The surface this minibinder covered on its target, an OsmC family protein from Actinomycetes, ran along the exposed edge of a beta sheet. Helices lined one side of that edge with hydrophobic and charged side chains, and the open face of the sheet lay on the other.

The target sequence: MAELRIERTGSHEFTAHNARGAAVRIGRVGAEGSFTPGELLQLAAAGCAAVTVEELVVRRSGEDAPFVATAGNDRRPGSHEYDALHVALDVDLSSLDAAARERVAAAMRTAVERECTVSRTIEKGTPVTLGIATGGPDAAPSEPEAVPAGE

The starting binder: MSFFSRAFGGRPHPVLALSFEKGKKMNIYVFDFDGDNDDDNAARIASMPPSARRWFLRFLRRRLRQ

Predicted starting complex, target first:
């Protein structure tokens, strides 16, 4: 299983690459040219839904049918968590009659409900673990502390 | 002419809206903004939880400006 990694590439900037030539820049709110981690979470939800239903749309409306996914969130001011994430999949199916549009929309709903990994992972609340490794092998001792532990 | 018809240029336009609220199952809402079902679409929007409804209405207003 290939791991994903990010490396710090500047002040408030981290860069990730995958093995397929994709790259993304990750930064804090206000950093130019990068996404925040929260924006990436929202884009993961929107992208998962969009990718999950893409073939259903293209097969019915052709390769050139407009297809947009929009993401958003609710968050109380100052909170470090989202109270909600929202996605709208916006698909031009005007080439189909109403019965066909209804069938495609129902198929899209079922596909997202059953097959969207990101949506199901978010809904489940899958735990995240954090490991912190400090220092290297045989590294010089850290600066001594003047205040003993236990004070 | 309805607000929903203007937001999508009067063309039939299915929209799936997803909402992931903390501690709740994912909700999926299906709309078809075809100009003939505005009452049904309005009722469906009114039935959404307040946070999802507020966000979705902002999304529709943004589409209107495009």
């Amino acid at each position: 299983m290939a791991e994903l990694r990010i490396e710090r590439t500047g002040s408030h900037e981290f860069t990730a690459h995958n093995a397929r030539g994709a790259a993304v820049r990750i930064g804090r709110v206000g950093a130019e040219g990068s996404f925040t981690p929260g924006e990436l979470l929202q884009l993961a939800a929107a992208g998962c839904a969009a990718v999950t239903v893409e073939e259903l749309v293209v097969r019915r409306s052709g390769e050139d049918a407009p297809f947009v996914a929009t993401a958003g969130n609710d968050r109380r001011p100052g909170s470090h968590e989202y109270d909600a994430l929202h996605v709208a999949l916006d698909v031009d199916l005007s080439s189909l009659d109403a019965a066909a549009r209804e069938r495609v929309a129902a198929a899209m709903r079922t596909a997202v409900e059953r097959e969207c990994t990101v949506s199901r992972t978010i809904e489940k609340g899958t735990p995240v673990t954090l490991g912190i490794a400090t220092g290297g092998p045989d590294a010089a001792p850290s600066e001594p502390e003047a205040v003993p532990a236990g004070e | 002419m309805s607000f929903f018809s203007r937001a999508f240029g009067g063309r039939p336009h299915p929209v799936l809206a997803l909402s992931f609220e903390k501690g709740k199952k994912m909700n999926i809402y299906v709309f078809d903004f075809d100009g003939d079902n505005d009452d049904d679409n309005a009722a469906r929007i009114a039935s959404m939880p307040p946070s999802a409804r507020r966000w979705f209405l902002r999304f529709l207003r943004r589409r209107l400006r495009q």

Nothing here was measured at the bench: every structure and every effect on binding was computed. The binder's first strand paired with the target's edge from Leu85 to Val91, its second strand lay against the target's helices, and its last helix covered the sheet face. Each candidate was compared with the working design, meaning the best sequence so far.

The first candidate carried M26H. Binder Met26 sat in a loop, resting against target Ser119 and making a backbone hydrogen bond to target Glu123. With this mutation, the complex was predicted to form far less readily, and the starting design stayed. No reliable placement of the binder emerged, so it is only a guess that a rigid, polar ring fitted worse than flexible methionine.

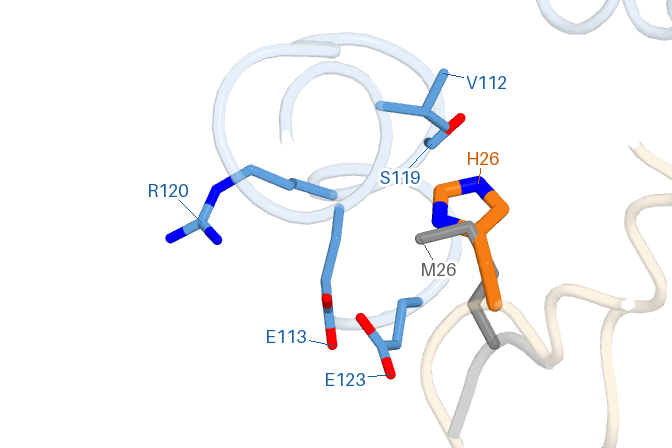
M26H overlaid on the working design's pose near target Ser119 and Glu123, with the old side chain gray, the new one orange and target residues blue. In every panel, a dashed line is a polar contact in that particular model; the discussion ignores those that don't recur across predictions.

Next came P14V, S19F and D40E. In the binder's first strand, Pro14 paired with target Val91 and touched Leu93 and Arg101, while Ser19 hydrogen-bonded to target His86. Binder Asp40, in the second helix, had no lasting contact. This variant was predicted to lose a great deal of affinity and was dropped. Its position on the target was uncertain, leaving the cause open.

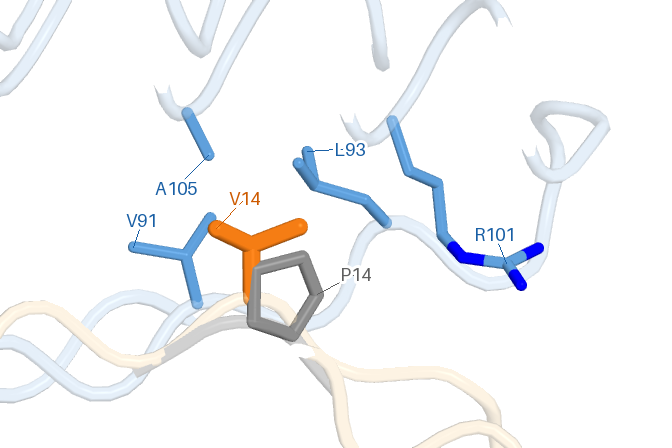
P14V overlaid on the working design's pose, beside target Val91, Leu93, Arg101 and Ala105.

S19A, E21P and M26N altered the binder's partners for target His86 and Ser119, along with Glu21, a first-strand residue that grazed target Asp83 and Ala84. When these went in, predicted affinity fell steeply, with no dependable bound structure. Alanine cannot make serine's hydrogen bond, proline often disrupts strands, and asparagine is shorter and more polar than methionine, so any of them could have contributed.

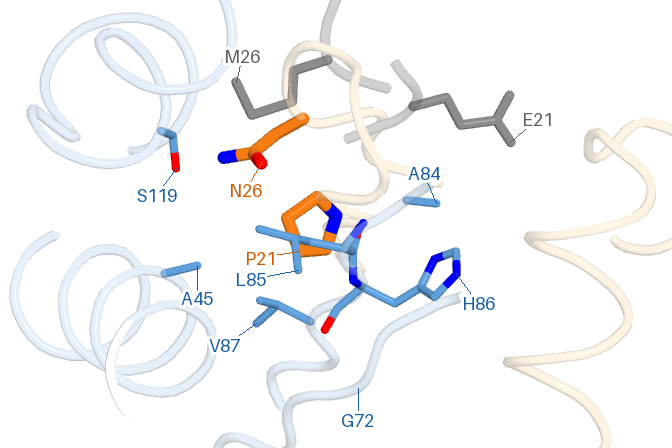
M26N and E21P overlaid on the working design's pose, near target Ala84, Leu85 and Ser119.

S19F then appeared alone, replacing the hydroxyl that bonded to target His86 with a large aromatic ring. By the prediction, it probably impaired binding severely, and it was not kept. The complex was too uncertain to show whether lost polarity or added bulk mattered in this sequence.

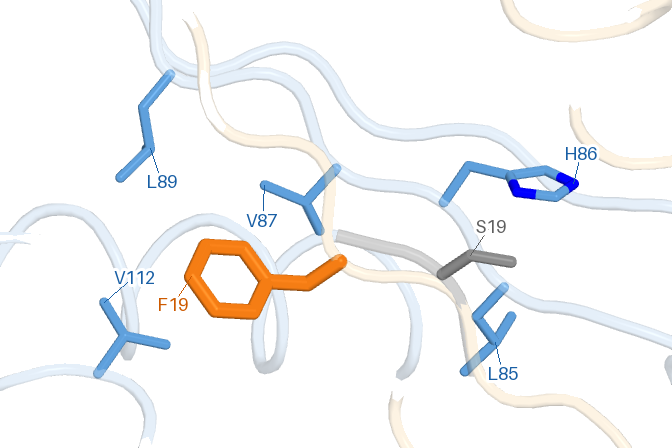
S19F overlaid on the working design's pose, near target Leu85, His86 and Val87.

Another candidate combined L16Y, F20L and K22R. On the binder's first strand, Leu16 lay against target Leu89, Met108 and Arg109, and Phe20 against target Leu85, Ser119 and Ile122. Just beyond, binder Lys22 formed a salt bridge with target Glu81. After these mutations, the complex was expected to form about as readily, so the working design stood.

Binder Tyr16 gained a hydrogen bond to the backbone of target Ala105 but left Arg109, and binder Leu20 lost the packing against target Leu85. Binder Arg22 kept the salt bridge while approaching the like charge of target Arg76. A few contacts elsewhere also vanished. Backbone pairing survived at all three positions, which may explain the tolerance.

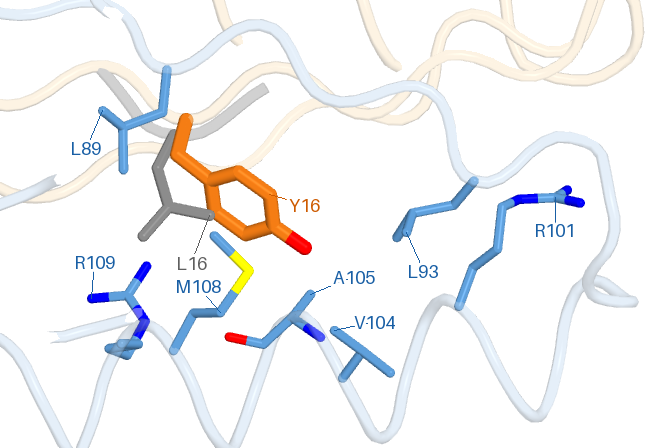
L16Y among target Leu89, Ala105, Met108 and Arg109.

R11W, H13M and M26Y followed. Binder Arg11 made a salt bridge from its loop to target Asp92, first-strand His13 hydrogen-bonded to target Asp90 and Val91, and Met26 met target Ser119. The variant was computed to lose affinity and was set aside. Its placement was unreliable, though giving up polar partners for two target aspartates was one plausible cost.

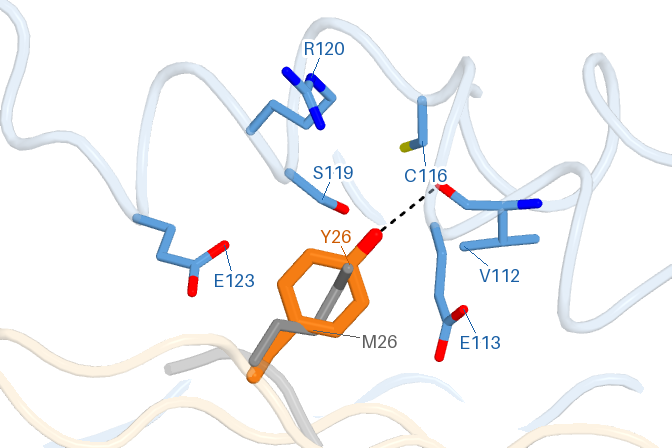
M26Y near target Val112, Glu113, Ser119 and Glu123.

H13Y, F20H and E21A all fell in the binder's first strand, where the old residues met target Asp90 to Asp92, the patch around target Ile122, and target Ala84, respectively. With these in place, modelled affinity held roughly steady, and they were not adopted. Binder Tyr13 kept its packing without histidine's hydrogen bonds, while His20 kept phenylalanine's neighbors and added a hydrogen bond to target Ser119. Swapping ring for ring seems to have preserved the fit, despite some shifted contacts elsewhere.

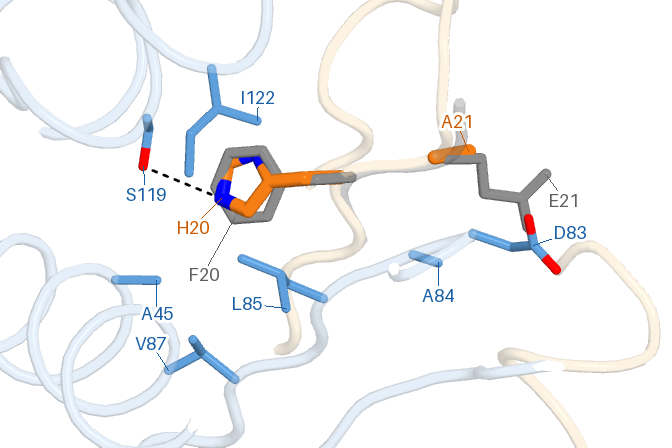
F20H and E21A near target Asp83, Ala84, Leu85, Ser119 and Ile122.

F8I changed a residue in the binder's first helix that only brushed target Asp90. The computation suggested that it probably weakened binding, and Phe8 stayed. No clear bound arrangement emerged, and so faint a contact does not explain the loss. The ring may have supported the binder's own fold.

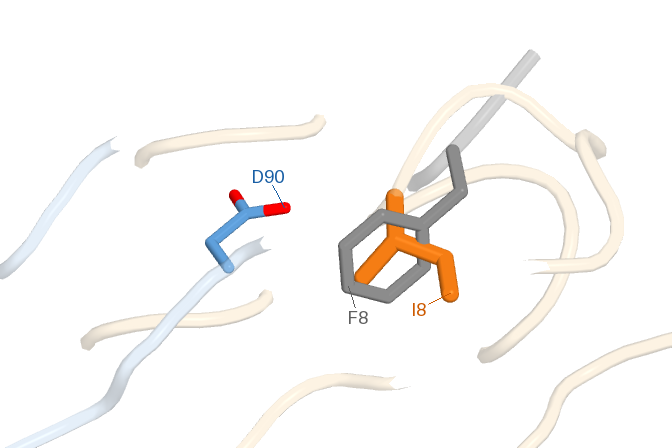
F8I overlaid on the working design's pose, with target Asp90.

E21N, I28E and S51A reached across the binder. Glu21 was peripheral, Ile28 in the second strand nestled against target Arg109, Val112 and Glu113, and Ser51 in the last helix hydrogen-bonded to target Asp74. Once the binder took these mutations, the complex was predicted to form less readily, and its geometry was uncertain. An acid beside target Val112 and Glu113 could have been unfavorable, as could losing serine's hydroxyl.

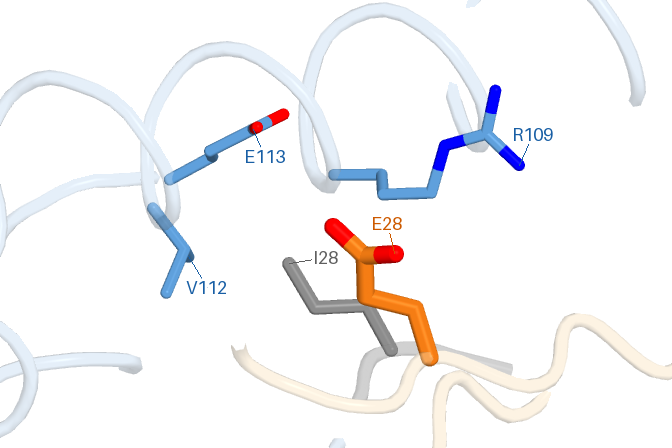
I28E beside target Arg109, Val112 and Glu113.

The next candidate carried K25E, W55Y and F59L. Binder Lys25, in a loop, skimmed target Glu123. From the binder's last helix, Trp55 spread over target Thr70 to Gly72 and His86 to Ala88, while Phe59 covered target Thr70, Ala88 and Asp90. This variant was expected to lose affinity and was discarded. It could not be placed securely, but smaller side chains may have covered this flat face less well.

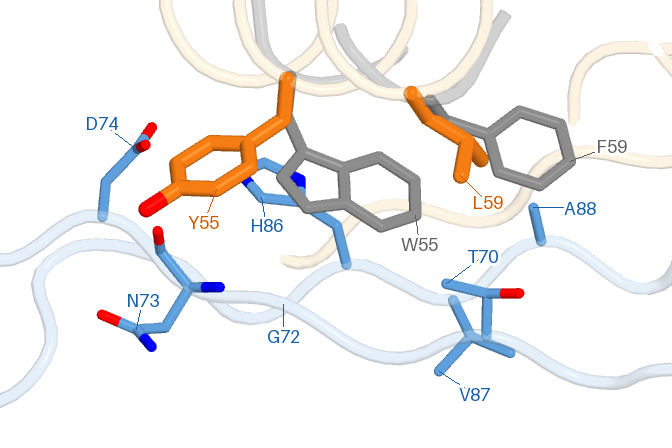
W55Y and F59L overlaid on the working design's pose, over target Thr70, Gly72, His86 and Ala88.

D32E lengthened a second-strand acid that formed a salt bridge with target Arg101. When it went into the binder, predicted affinity stayed about level, so Asp32 remained. Glutamate kept both the bridge and the packing, presumably because the flexible arginine could accommodate an extra methylene group.

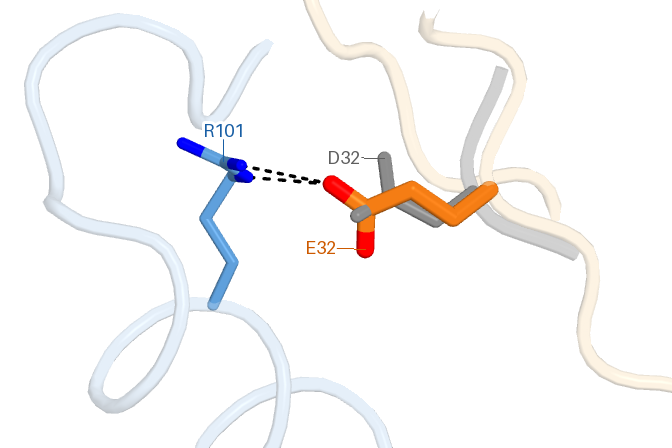
D32E beside target Arg101.

F20Y, K25E and D34E changed the binder's ring against target Leu85 and Ile122, its lysine near target Glu123, and a loop aspartate bridged to target Arg101. Together they probably impaired binding badly, according to the prediction, and none was kept. With no trustworthy structure, the causes remain guesses: a crowded hydroxyl, an altered bridge, or repulsion between binder Glu25 and target Glu123.

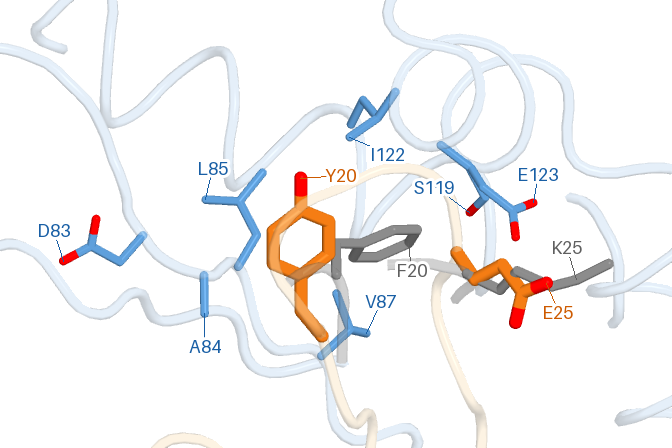
F20Y and K25E overlaid on the working design's pose, near target Leu85, Ser119, Ile122 and Glu123.

Then came L18M, I28D and W55L. Binder Leu18, in the first strand, touched target Val87 and Val112, binder Ile28 shared that Val112 contact, and Trp55 covered the target's sheet face. With these mutations, the complex was computed to form far less readily. Its arrangement was unresolved, but putting a charge into a hydrophobic cluster and removing a broad ring were both plausible costs.

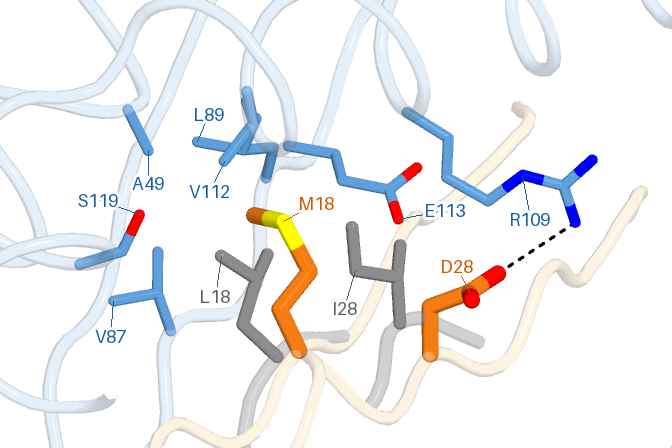
L18M and I28D near target Val87, Arg109, Val112 and Glu113.

D36K, still made on the starting sequence, reversed the charge of a binder loop residue with no persistent target contact. The variant was predicted to gain affinity and became the working design. Lys36 made no lasting contact either, so the interface does not explain the gain. Lysine may have eased repulsion within this aspartate-rich stretch of the binder.

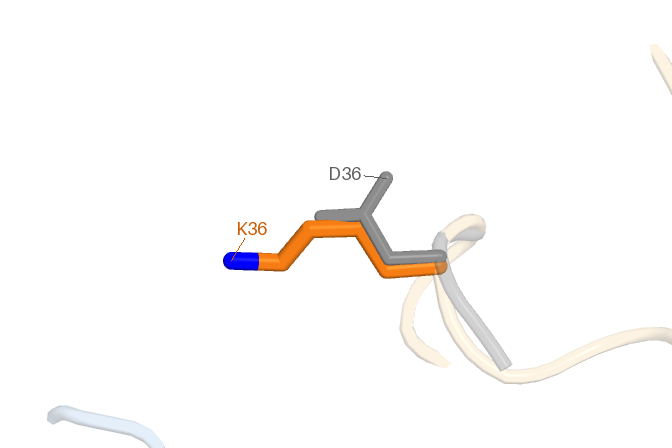
D36K in its binder loop, with no target residue close enough to be drawn.

Onto that design went P14V, S19F and V30D. Binder Pro14 had touched target Leu93 and Arg101, Ser19 had bonded to target His86, and second-strand Val30 had leaned on target Arg109. When all three were introduced, predicted affinity rose sharply, and this became the working design.

Binder Val14 kept its backbone pairing and also reached target Ala105, Phe19 lay against target Ala84 and His86, and Asp30 formed a salt bridge with target Arg109. Nearby, binder Pro12 gained backbone hydrogen bonds to target Leu93 and Ser94. Valine suits a strand and aspartate complements arginine, but no mutation can take the credit alone. S19F had fared badly both by itself and with P14V and D40E, which suggests that its effect depended on its company, perhaps Asp30 or Lys36.

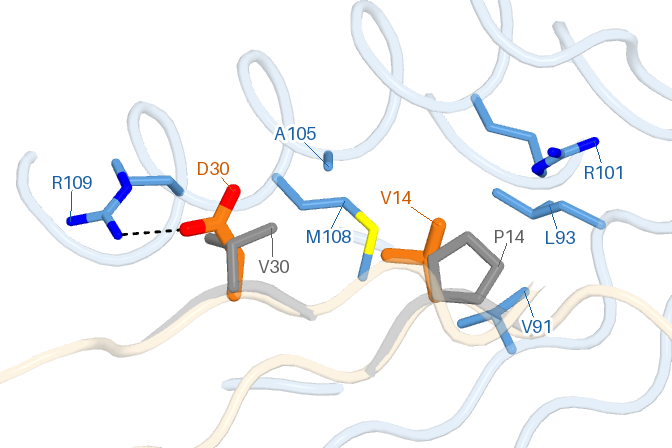
P14V and V30D near target Leu93, Arg101, Ala105 and Arg109.

F19S, F20R and D30V undid two of those mutations, beside target His86 and Arg109, and replaced the ring against target Leu85, Ser119 and Ile122. In the model, this probably damaged binding heavily, and the working design stood. Binder Ser19 and Val30 resumed their original contacts, giving up the salt bridge. Binder Arg20 kept its backbone pairing but lay against target Ile122 and Glu123, losing the packing with Leu85 and Ser119. Either loss could have mattered.

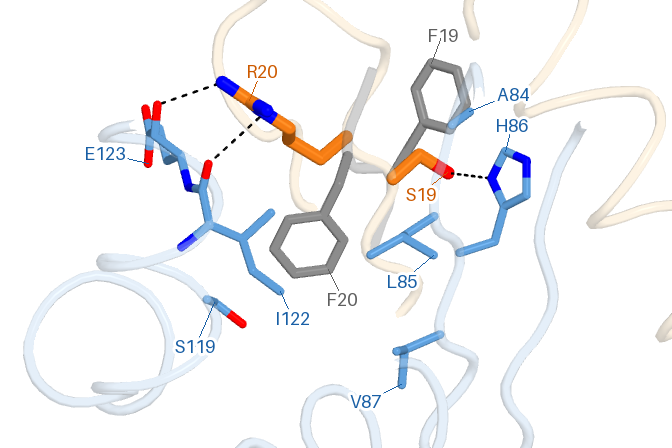
F20R and F19S near target Leu85, His86, Ile122 and Glu123.

L18F, M26R and D34V changed the binder's leucine against target Val87 and Val112, its methionine against target Ser119 and Glu123, and an aspartate bridged to target Arg101. After these mutations, the complex was predicted to form far less readily, and they were dropped.

Yet binder Phe18 newly reached target Ala49, and Arg26 gained hydrogen bonds as well as a salt bridge to target Glu123. That arginine also sat near the positive charge of target Arg120, while binder Val34 lost touch with the target and contacts to target Ser94 slipped. These costs may have outweighed the additions.

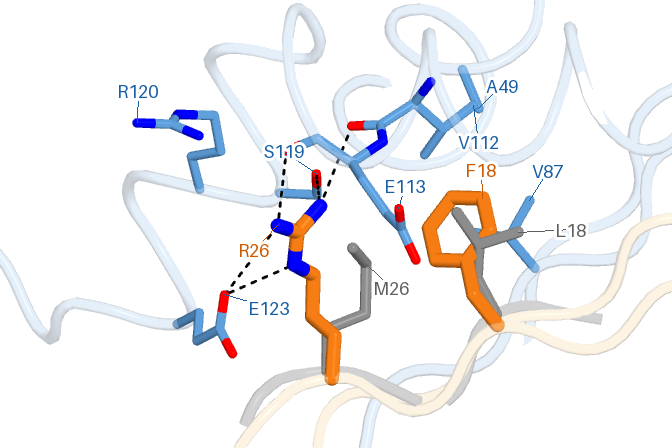
L18F and M26R near target Ala49, Val112, Ser119, Arg120 and Glu123.

V14H replaced the first-strand valine tucked against target Leu93, Arg101 and Ala105. The variant was expected to lose much of its affinity, so valine stayed. Binder His14 kept the backbone pairing but traded target Arg101 for Met108, and binder Asp32 also lost its packing against Arg101. The larger, more polar ring likely disturbed the fit around that arginine.

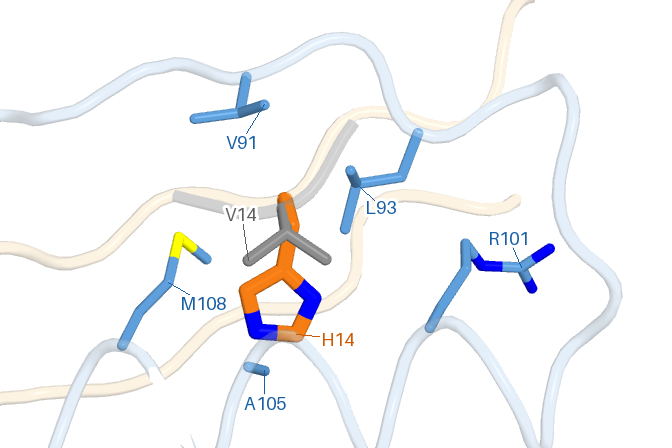
V14H among target Val91, Leu93, Arg101, Ala105 and Met108.

The best design overall carried P14V, S19F, V30D and D36K. It was predicted to bind far better than the start, with a confidently modelled interface.

Its sequence: MSFFSRAFGGRPHVVLALFFEKGKKMNIYDFDFDGKNDDDNAARIASMPPSARRWFLRFLRRRLRQ

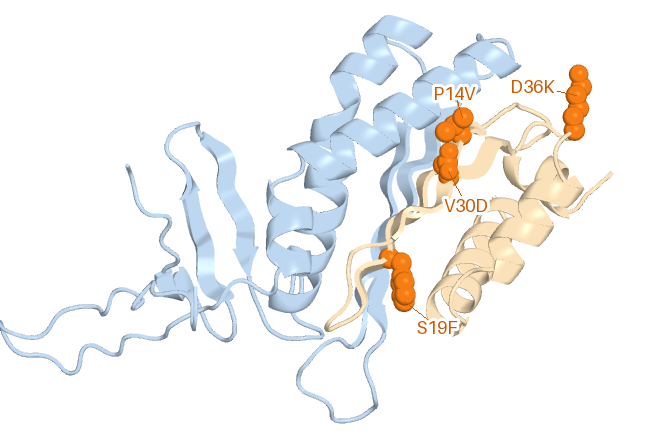
The whole final complex, with the target pale blue, the binder pale orange and the side chains that differ from the start as orange spheres.

For this target, the predictions favor a binder strand paired along the sheet edge, with compact valine at position 14, leucines at 16 and 18, and phenylalanine at 20. Tyrosine at 16 and leucine or histidine at 20 were tolerated in combinations. They also favor keeping binder Met26 and Ile28 against the helices, and the broad rings of Trp55 and Phe59 over the sheet, although of these only Met26 was changed alone.

Around that core, the favored design matched charges: binder acids at 30, 32 and 34 faced target Arg109 and Arg101, while binder Arg11, Lys22 and Arg63 met target Asp92, Glu81 and Asp90. Binder Phe8 and Lys36 were preferred despite little or no contact, and Phe19 only alongside the other retained mutations. The predictions argue most directly against histidine at binder positions 14 and 26. From grouped mutations, they also suggest avoiding acids at 25 or 28, arginine at 20 or 26, proline at 21, and smaller side chains over the sheet face.